# A helical minibinder against RimM

The starting design is an 82-residue helical minibinder that lays its first two helices against ribosome maturation factor RimM from Bacteroidales.

Target sequence: MISPQEIIQVGRTQKPYGIKGEINIIFINAEYAELDSEYYFLMIENIPVPFFIEDFTFSTDVTARVKFENIIDEKDASKYTNLDVYMPRETVKQLEGSETSGWSNFIGFKVVGGDGEFIGIISSVDESTINTLFILHNGEKEILIPATEDFITAIDEEEKTIDMNLPEGLLEE

Starting design: QEELSEMEKILILNILKFLKKIFKSGDSGAGSLVDYAMEYLRRKVPGDNELSKFLEELEESRGSQEERAEIVFEMIKRVKKQ

Folding the sequences together gives this model.
Amino acid sequence: MISPQEIIQVGRTQKPYGIKGEINIIFINAEYAELDSEYYFLMIENIPVPFFIEDFTFSTDVTARVKFENIIDEKDASKYTNLDVYMPRETVKQLEGSETSGWSNFIGFKVVGGDGEFIGIISSVDESTINTLFILHNGEKEILIPATEDFITAIDEEEKTIDMNLPEGLLEE
Amino acid sequence: QEELSEMEKILILNILKFLKKIFKSGDSGAGSLVDYAMEYLRRKVPGDNELSKFLEELEESRGSQEERAEIVFEMIKRVKKQ
Repeated sequence: MISPQEIIQVGRTQKPYGIKGEINIIFINAEYAELDSEYYFLMIENIPVPFFIEDFTFSTDVTARVKFENIIDEKDASKYTNLDVYMPRETVKQLEGSETSGWSNFIGFKVVGGDGEFIGIISSVDESTINTLFILHNGEKEILIPATEDFITAIDEEEKTIDMNLPEGLLEE
Repeated sequence: QEELSEMEKILILNILKFLKKIFKSGDSGAGSLVDYAMEYLRRKVPGDNELSKFLEELEESRGSQEERAEIVFEMIKRVKKQ
């Protein structure tokens, strides 16, 4: 019966802030606080209810003042204190892409070219710049390939292979 | 017919806006979030409220996501008038 949870708890609401309906939120960690989201789920009567965000202002690295649509003053804001705050799991997965779940999950995979030729095995992933690179080894040779969907034609996670259609000349350099 | 409180109207409107967004985008990956939203609507909309008929239509719909979004749009209009 267990299926992956579609929402991830990222924090809790705190006391209202100011007179215009802002609510303080404390996040479990700073990484969650920095995620972009159009809305949060607030847990109300055991149902996650979406609240759309109009404005967001950091107070510390783990706390923020959040203005939600339709919460216009302190009286309304006080109805939503001490509630668990969730994001969609898909939103939180952005963190995995920057740590372990993105291109780094393919370390150890075999890369095969468009004609079926073995290119190399991914030994590491360079995420030091916005242009992520696979670092492959084929024997003693090191090969750098852009980690981009534009070149990928197939992924087989069971066999740990990636088929890539690479531009001519990329491997010659 | 049983009236919705002001807080209940706000929560229902938020849920309907969320459903409308999902249905208009065609995002099939949000399926269990839709189930949660439908569960809330089932619990909170009284059986004798005019929204109940639209909710039944939405639950039984086999139409496109655009058709579901139109049902949600009508529900939003009705909540705002209550």

Every structure here is predicted, and every binding outcome is inferred from those structures without measurement.

On binder helix 1, L11, I15 and F18 cover a hydrophobic surface around the target strand V49–F52, while K17 and K21 form salt bridges with target E69 and E38. On helix 2, L33, Y36 and Y40 rest on target F41 and I47–V49, flanked by polar contacts with target E6 and E45.

Each design is built from, and compared with, the best so far, called the incumbent. Residues belong to the binder unless marked as the target's.

## Helix 1 and the hydrophobic strand

My guess from the prediction is that L11M/I15V/E39D weakens binding. In the incumbent, L11 sits against target I44, V49 and F51, I15 covers target V49 and P50, and E39 only grazes target I47. The variant cannot be placed reliably. Reshaping the hydrophobic face may spoil the fit, but no single replacement can be blamed.

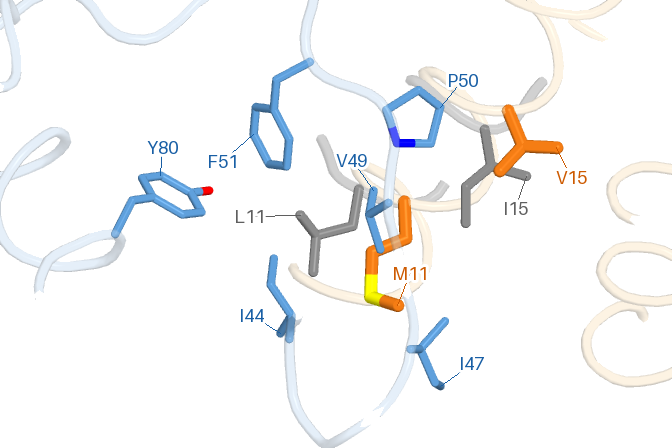
L11M and I15V near target I44, V49, P50 and F51, with old side chains gray, new ones orange and target residues blue. Here and below, any dashes link polar atoms that lie close in one sampled model; some don't hold up in repeat predictions, and the text doesn't count them.

The I15Y variant is predicted to bind the target worse. Tyrosine keeps the contacts with target V49 and P50 and adds a hydrogen bond to the backbone of target P48. Elsewhere, however, M7 leaves target Y80, L11 leaves target F51, and K44 loses its salt bridge to target E45. The larger ring probably fits at its neighbours' expense.

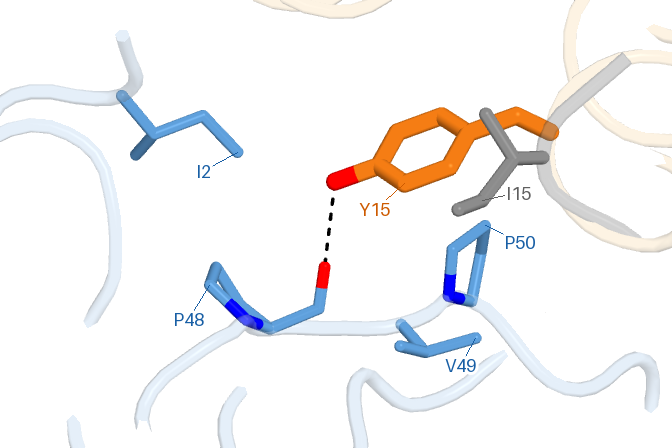
I15Y beside target P48, V49 and P50.

N14T/F18L/L33E on the binder: predicted binding is far down against the incumbent. Beforehand, N14 hydrogen-bonds to the backbone of target P50, F18 nestles among target Y39, F41, P50 and F52, and L33 lies on target F41. No dependable arrangement emerges afterwards. Removing a ring and bringing a charge to a hydrophobic patch are both plausible costs. The starting design remains the incumbent.

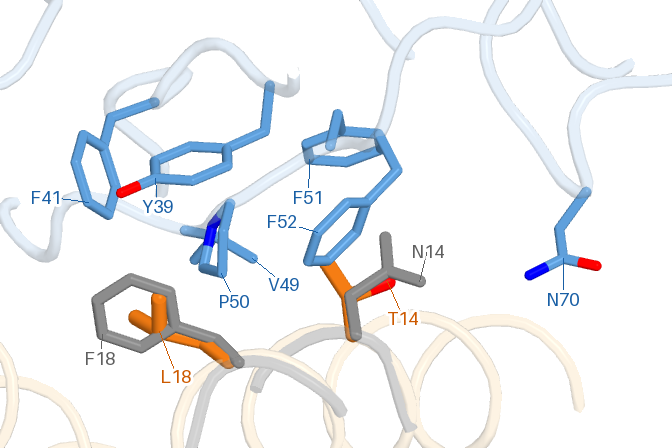
F18L and N14T, laid onto the earlier pose, near target Y39, F41, P50 and F52.

## Polarity along helices 1 and 2

I expect M7T to strengthen binding, and this design becomes the incumbent. Methionine leans on target Y80, whereas threonine hydrogen-bonds to target K79. A short polar side chain may suit this edge of the interface better than a long, flexible, greasy one.

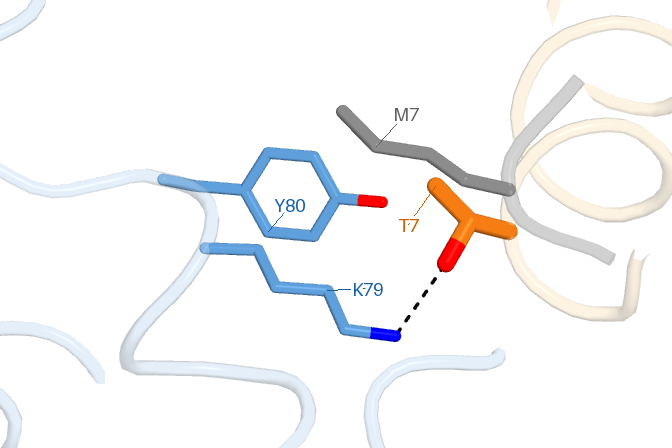
M7T beside target K79 and Y80.

The Y40F variant binds the target better in the prediction, and it is carried forward. Either ring lies against target I47 and V49, and L11 actually loses its contact with target I44, so the contacts alone do not explain the gain. Possibly phenylalanine avoids the cost of pulling a hydroxyl out of water onto a nonpolar surface.

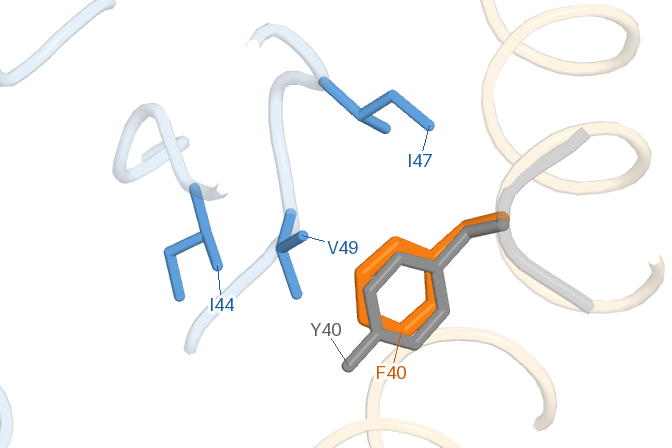
Y40F beside target I44, I47 and V49.

## Helix 2 and the target's N-terminal segment

S32T/Y36A/K44Q on the binder: computed binding falls far below the incumbent's. T32 keeps the hydrogen bond to target E6. Position 36 trades target P48 for target I2, Q44 gives up the salt bridge to target E45, and N14 loses its bond to the backbone of target P50. Lost bulk and lost charge pairing could both contribute.

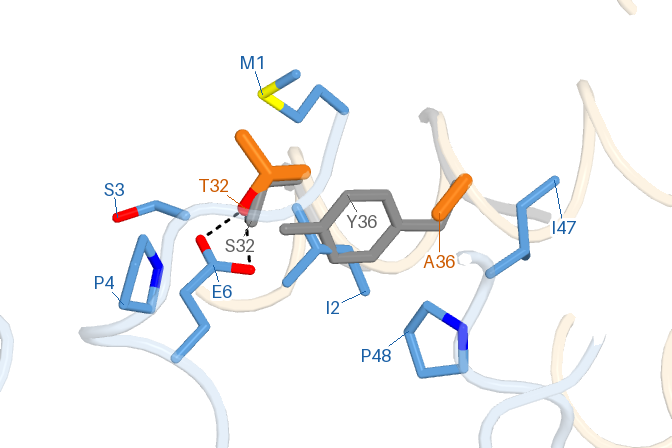
Y36A and S32T near target I2, E6, I47 and P48.

My prediction is that G29S/A37Q/E39V strengthens binding, so all three are kept. Where alanine has no lasting contact, Q37 hydrogen-bonds to the backbone of target P48. Position 29 still just brushes target E6, and V39 touches target I47 less than glutamate does. Elsewhere, N14 gains a hydrogen bond to target N70, the S32 backbone gains one to target E6, and F40 reaches target I44. Glutamine pairing with the strand's backbone is an appealing explanation, but it is not tested alone.

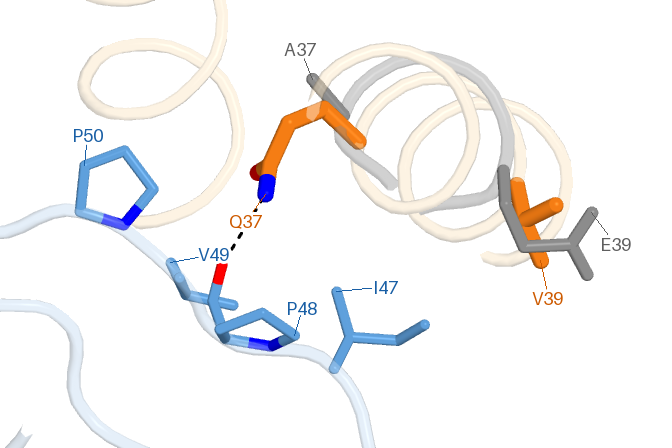
A37Q and E39V along target I47 to P50.

The V39T variant is expected to bind the target about as well, and valine stays. The two side chains have similar shapes and both merely skim target I47, which may be why the added hydroxyl matters little.

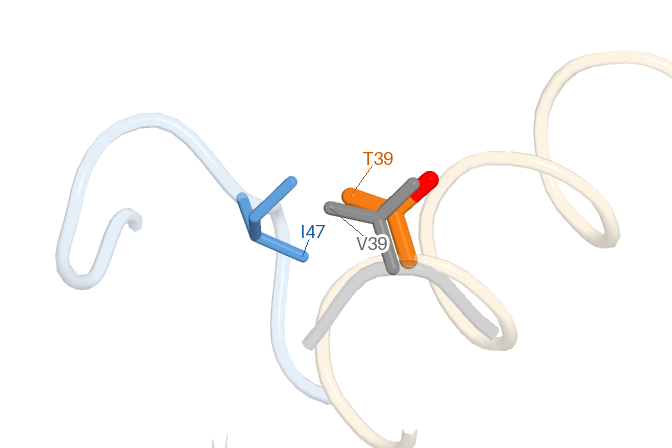
V39T beside target I47.

G31S/L33V/Y36M on the binder: modelled binding is up, giving a new incumbent. S31 and V33 both gain backbone hydrogen bonds to target E6. V33 keeps leucine's contacts with target F41 and P48, though not with target I7, and M36 covers target P4, I47 and P48 as tyrosine does. R43 exchanges packing on target I47 for a salt bridge to target E45, while I15 leaves target P50 and F40 leaves target I44.

The first turn of a helix has free backbone NH groups that welcome a carboxylate. Together, these replacements may seat target E6 there more snugly.

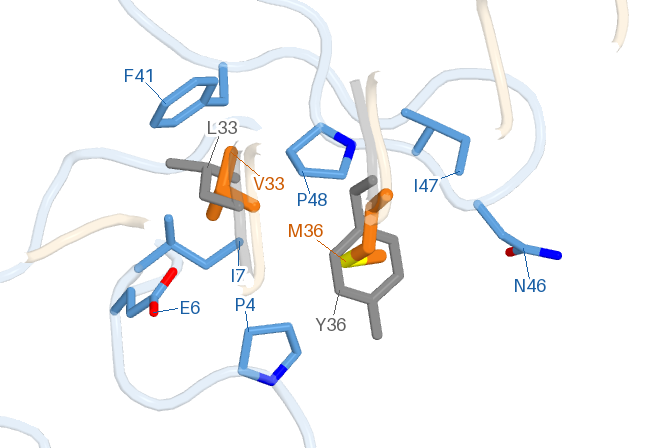
L33V and Y36M among target P4, E6, F41, I47 and P48.

## The rim and its surroundings

My guess is that S32G/D48K/K53R weakens binding, as modelled. S32 hydrogen-bonds to target E6 through both backbone and side chain, whereas G32 hardly meets it. Positions 48 and 53 have no stable target contact before or after. The binder shifts: T7, I10 and L11 lose target K79, N70 and F51 respectively, while new contacts form with target V49 and F52. Glycine's flexibility or the altered charge might be responsible.

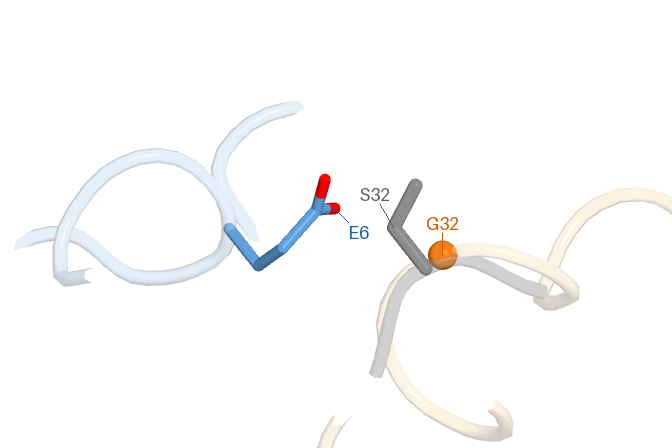
S32G beside target E6, with the old binder laid onto the new pose.

The I10Q variant is predicted to bind the target far worse. Isoleucine rests on target N70, while glutamine only grazes target Y80. Again the binder moves. T7 loses target K79 and L11 loses target F51 and Y80, although L11 and N14 find new packing along the strand. This single replacement suggests that a branched hydrophobic residue here helps hold helix 1 in register.

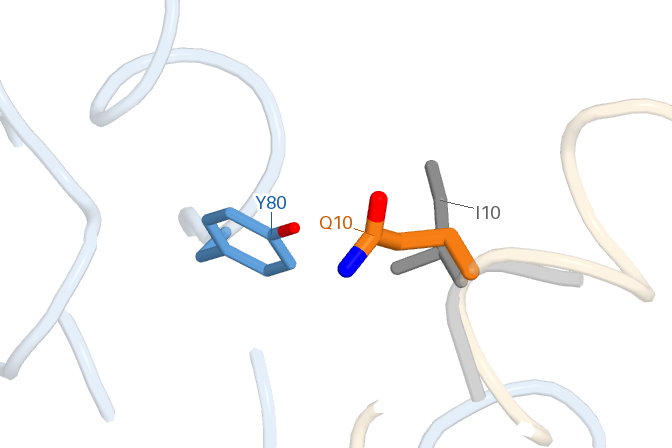
I10Q near target Y80, with the old binder laid onto the new pose.

S25A/A30L/S32G on the binder: predicted binding is flat, and the incumbent stands. Position 25 stays out of steady contact, L30 reaches target E6 and P88 where alanine scarcely touches, and G32 retains the backbone bond to target E6. Glycine at 32 is therefore tolerated in this setting, despite the loss of serine's side-chain bond.

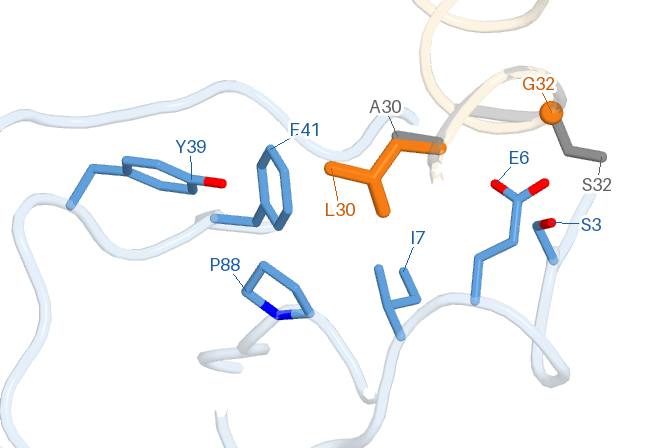
A30L and S32G near target E6, I7 and P88.

I expect K20L to leave binding about unchanged, and it is not adopted. Neither side chain engages the target. F18 loses its contact with target F52, at no evident cost.

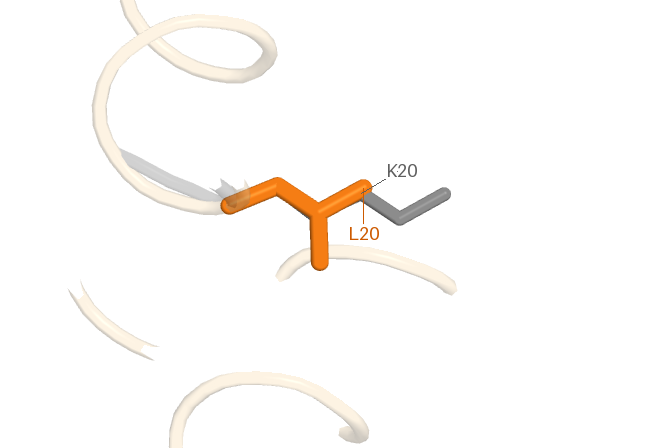
K20L, with no target residue close enough to be drawn.

## Side chains facing the target backbone

The K17L/S31R/Q37R variant is computed to bind the target far worse. In the incumbent, K17 lies on target F52 and pairs with target E69, the S31 backbone bonds to target E6, and Q37 bonds to the backbone of target P48. The variant has no trustworthy placement. Leucine cannot make the salt bridge and the arginines may crowd their sites, but these effects cannot be separated.

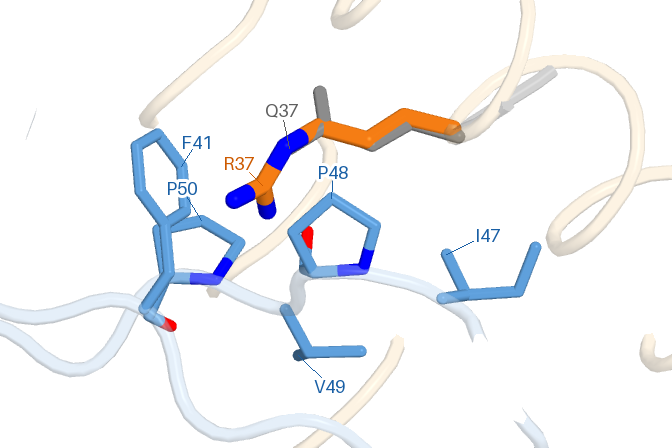
Q37R, laid onto the earlier pose, near target F41 and I47 to P50.

N14Q/K21F/F40Y on the binder: expected binding is sharply down against the incumbent. Q14 leaves the backbone of target P50, instead touching target F51 and hydrogen-bonding to target N70 and the backbone of target E69. F21 forfeits the salt bridge to target E38. Y40 keeps target I47 but loses target E45 and V49, reversing an earlier favourable replacement. The new hydrogen bonds apparently fail to offset these losses.

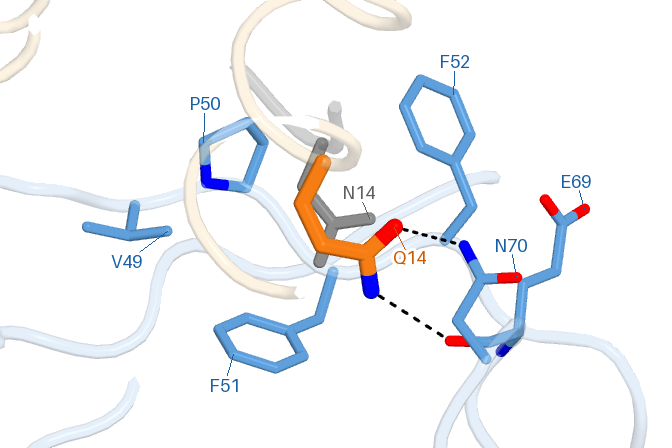
N14Q among target P50, F51, E69 and N70.

## The loop before helix 2

My prediction is that A30L alone leaves binding about unchanged, so alanine stays. Leucine again turns a glancing touch on target E6 into packing against target E6 and P88. Extra contact at this rim seems to be worth little.

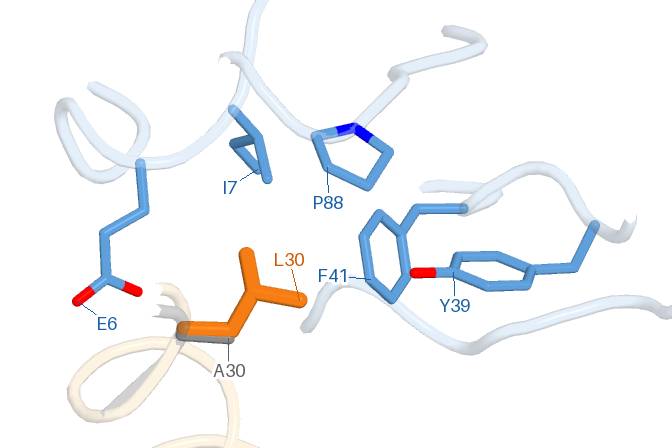
A30L near target E6, I7 and P88.

## The whole interface

The best design overall carries M7T/G29S/G31S/L33V/Y36M/A37Q/E39V/Y40F. It is predicted to bind far better than the start, with a confidently modelled interface.

Final design: QEELSETEKILILNILKFLKKIFKSGDSSASSVVDMQMVFLRRKVPGDNELSKFLEELEESRGSQEERAEIVFEMIKRVKKQ

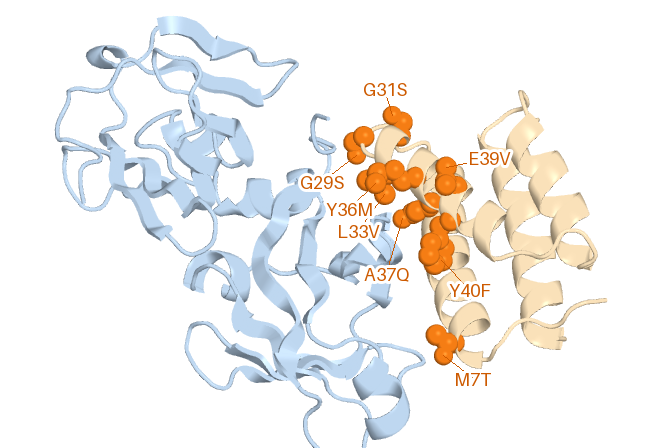
The final complex, with the target pale blue, the binder pale orange and side chains that differ from the start as orange spheres.

The predictions favor a close-fitting hydrophobic face over target I47–F52 and its neighbours. Helix 1 supplies aliphatic I10, L11 and I15 and aromatic F18. Helix 2 supplies V33, M36 and F40, where phenylalanine is preferred to tyrosine.

Around that core, they favor a small polar T7 for target K79. The best design also offers the amides of N14 and Q37 to the target backbone, and its own backbone at 31–33 to target E6. Positive side chains at 17, 21, 43 and 44 meet target E69, E38 and E45. Support for these other polar features comes from contacts and combined replacements, so their individual worth is uncertain.

The predictions argue most directly against glutamine at 10 and a bulky tyrosine at 15. They also disfavor combinations that shrink 18 or 36, put charge at 33 or 37, or remove the salt bridges. The single replacements tried at 20, 30 and 39 make little predicted difference.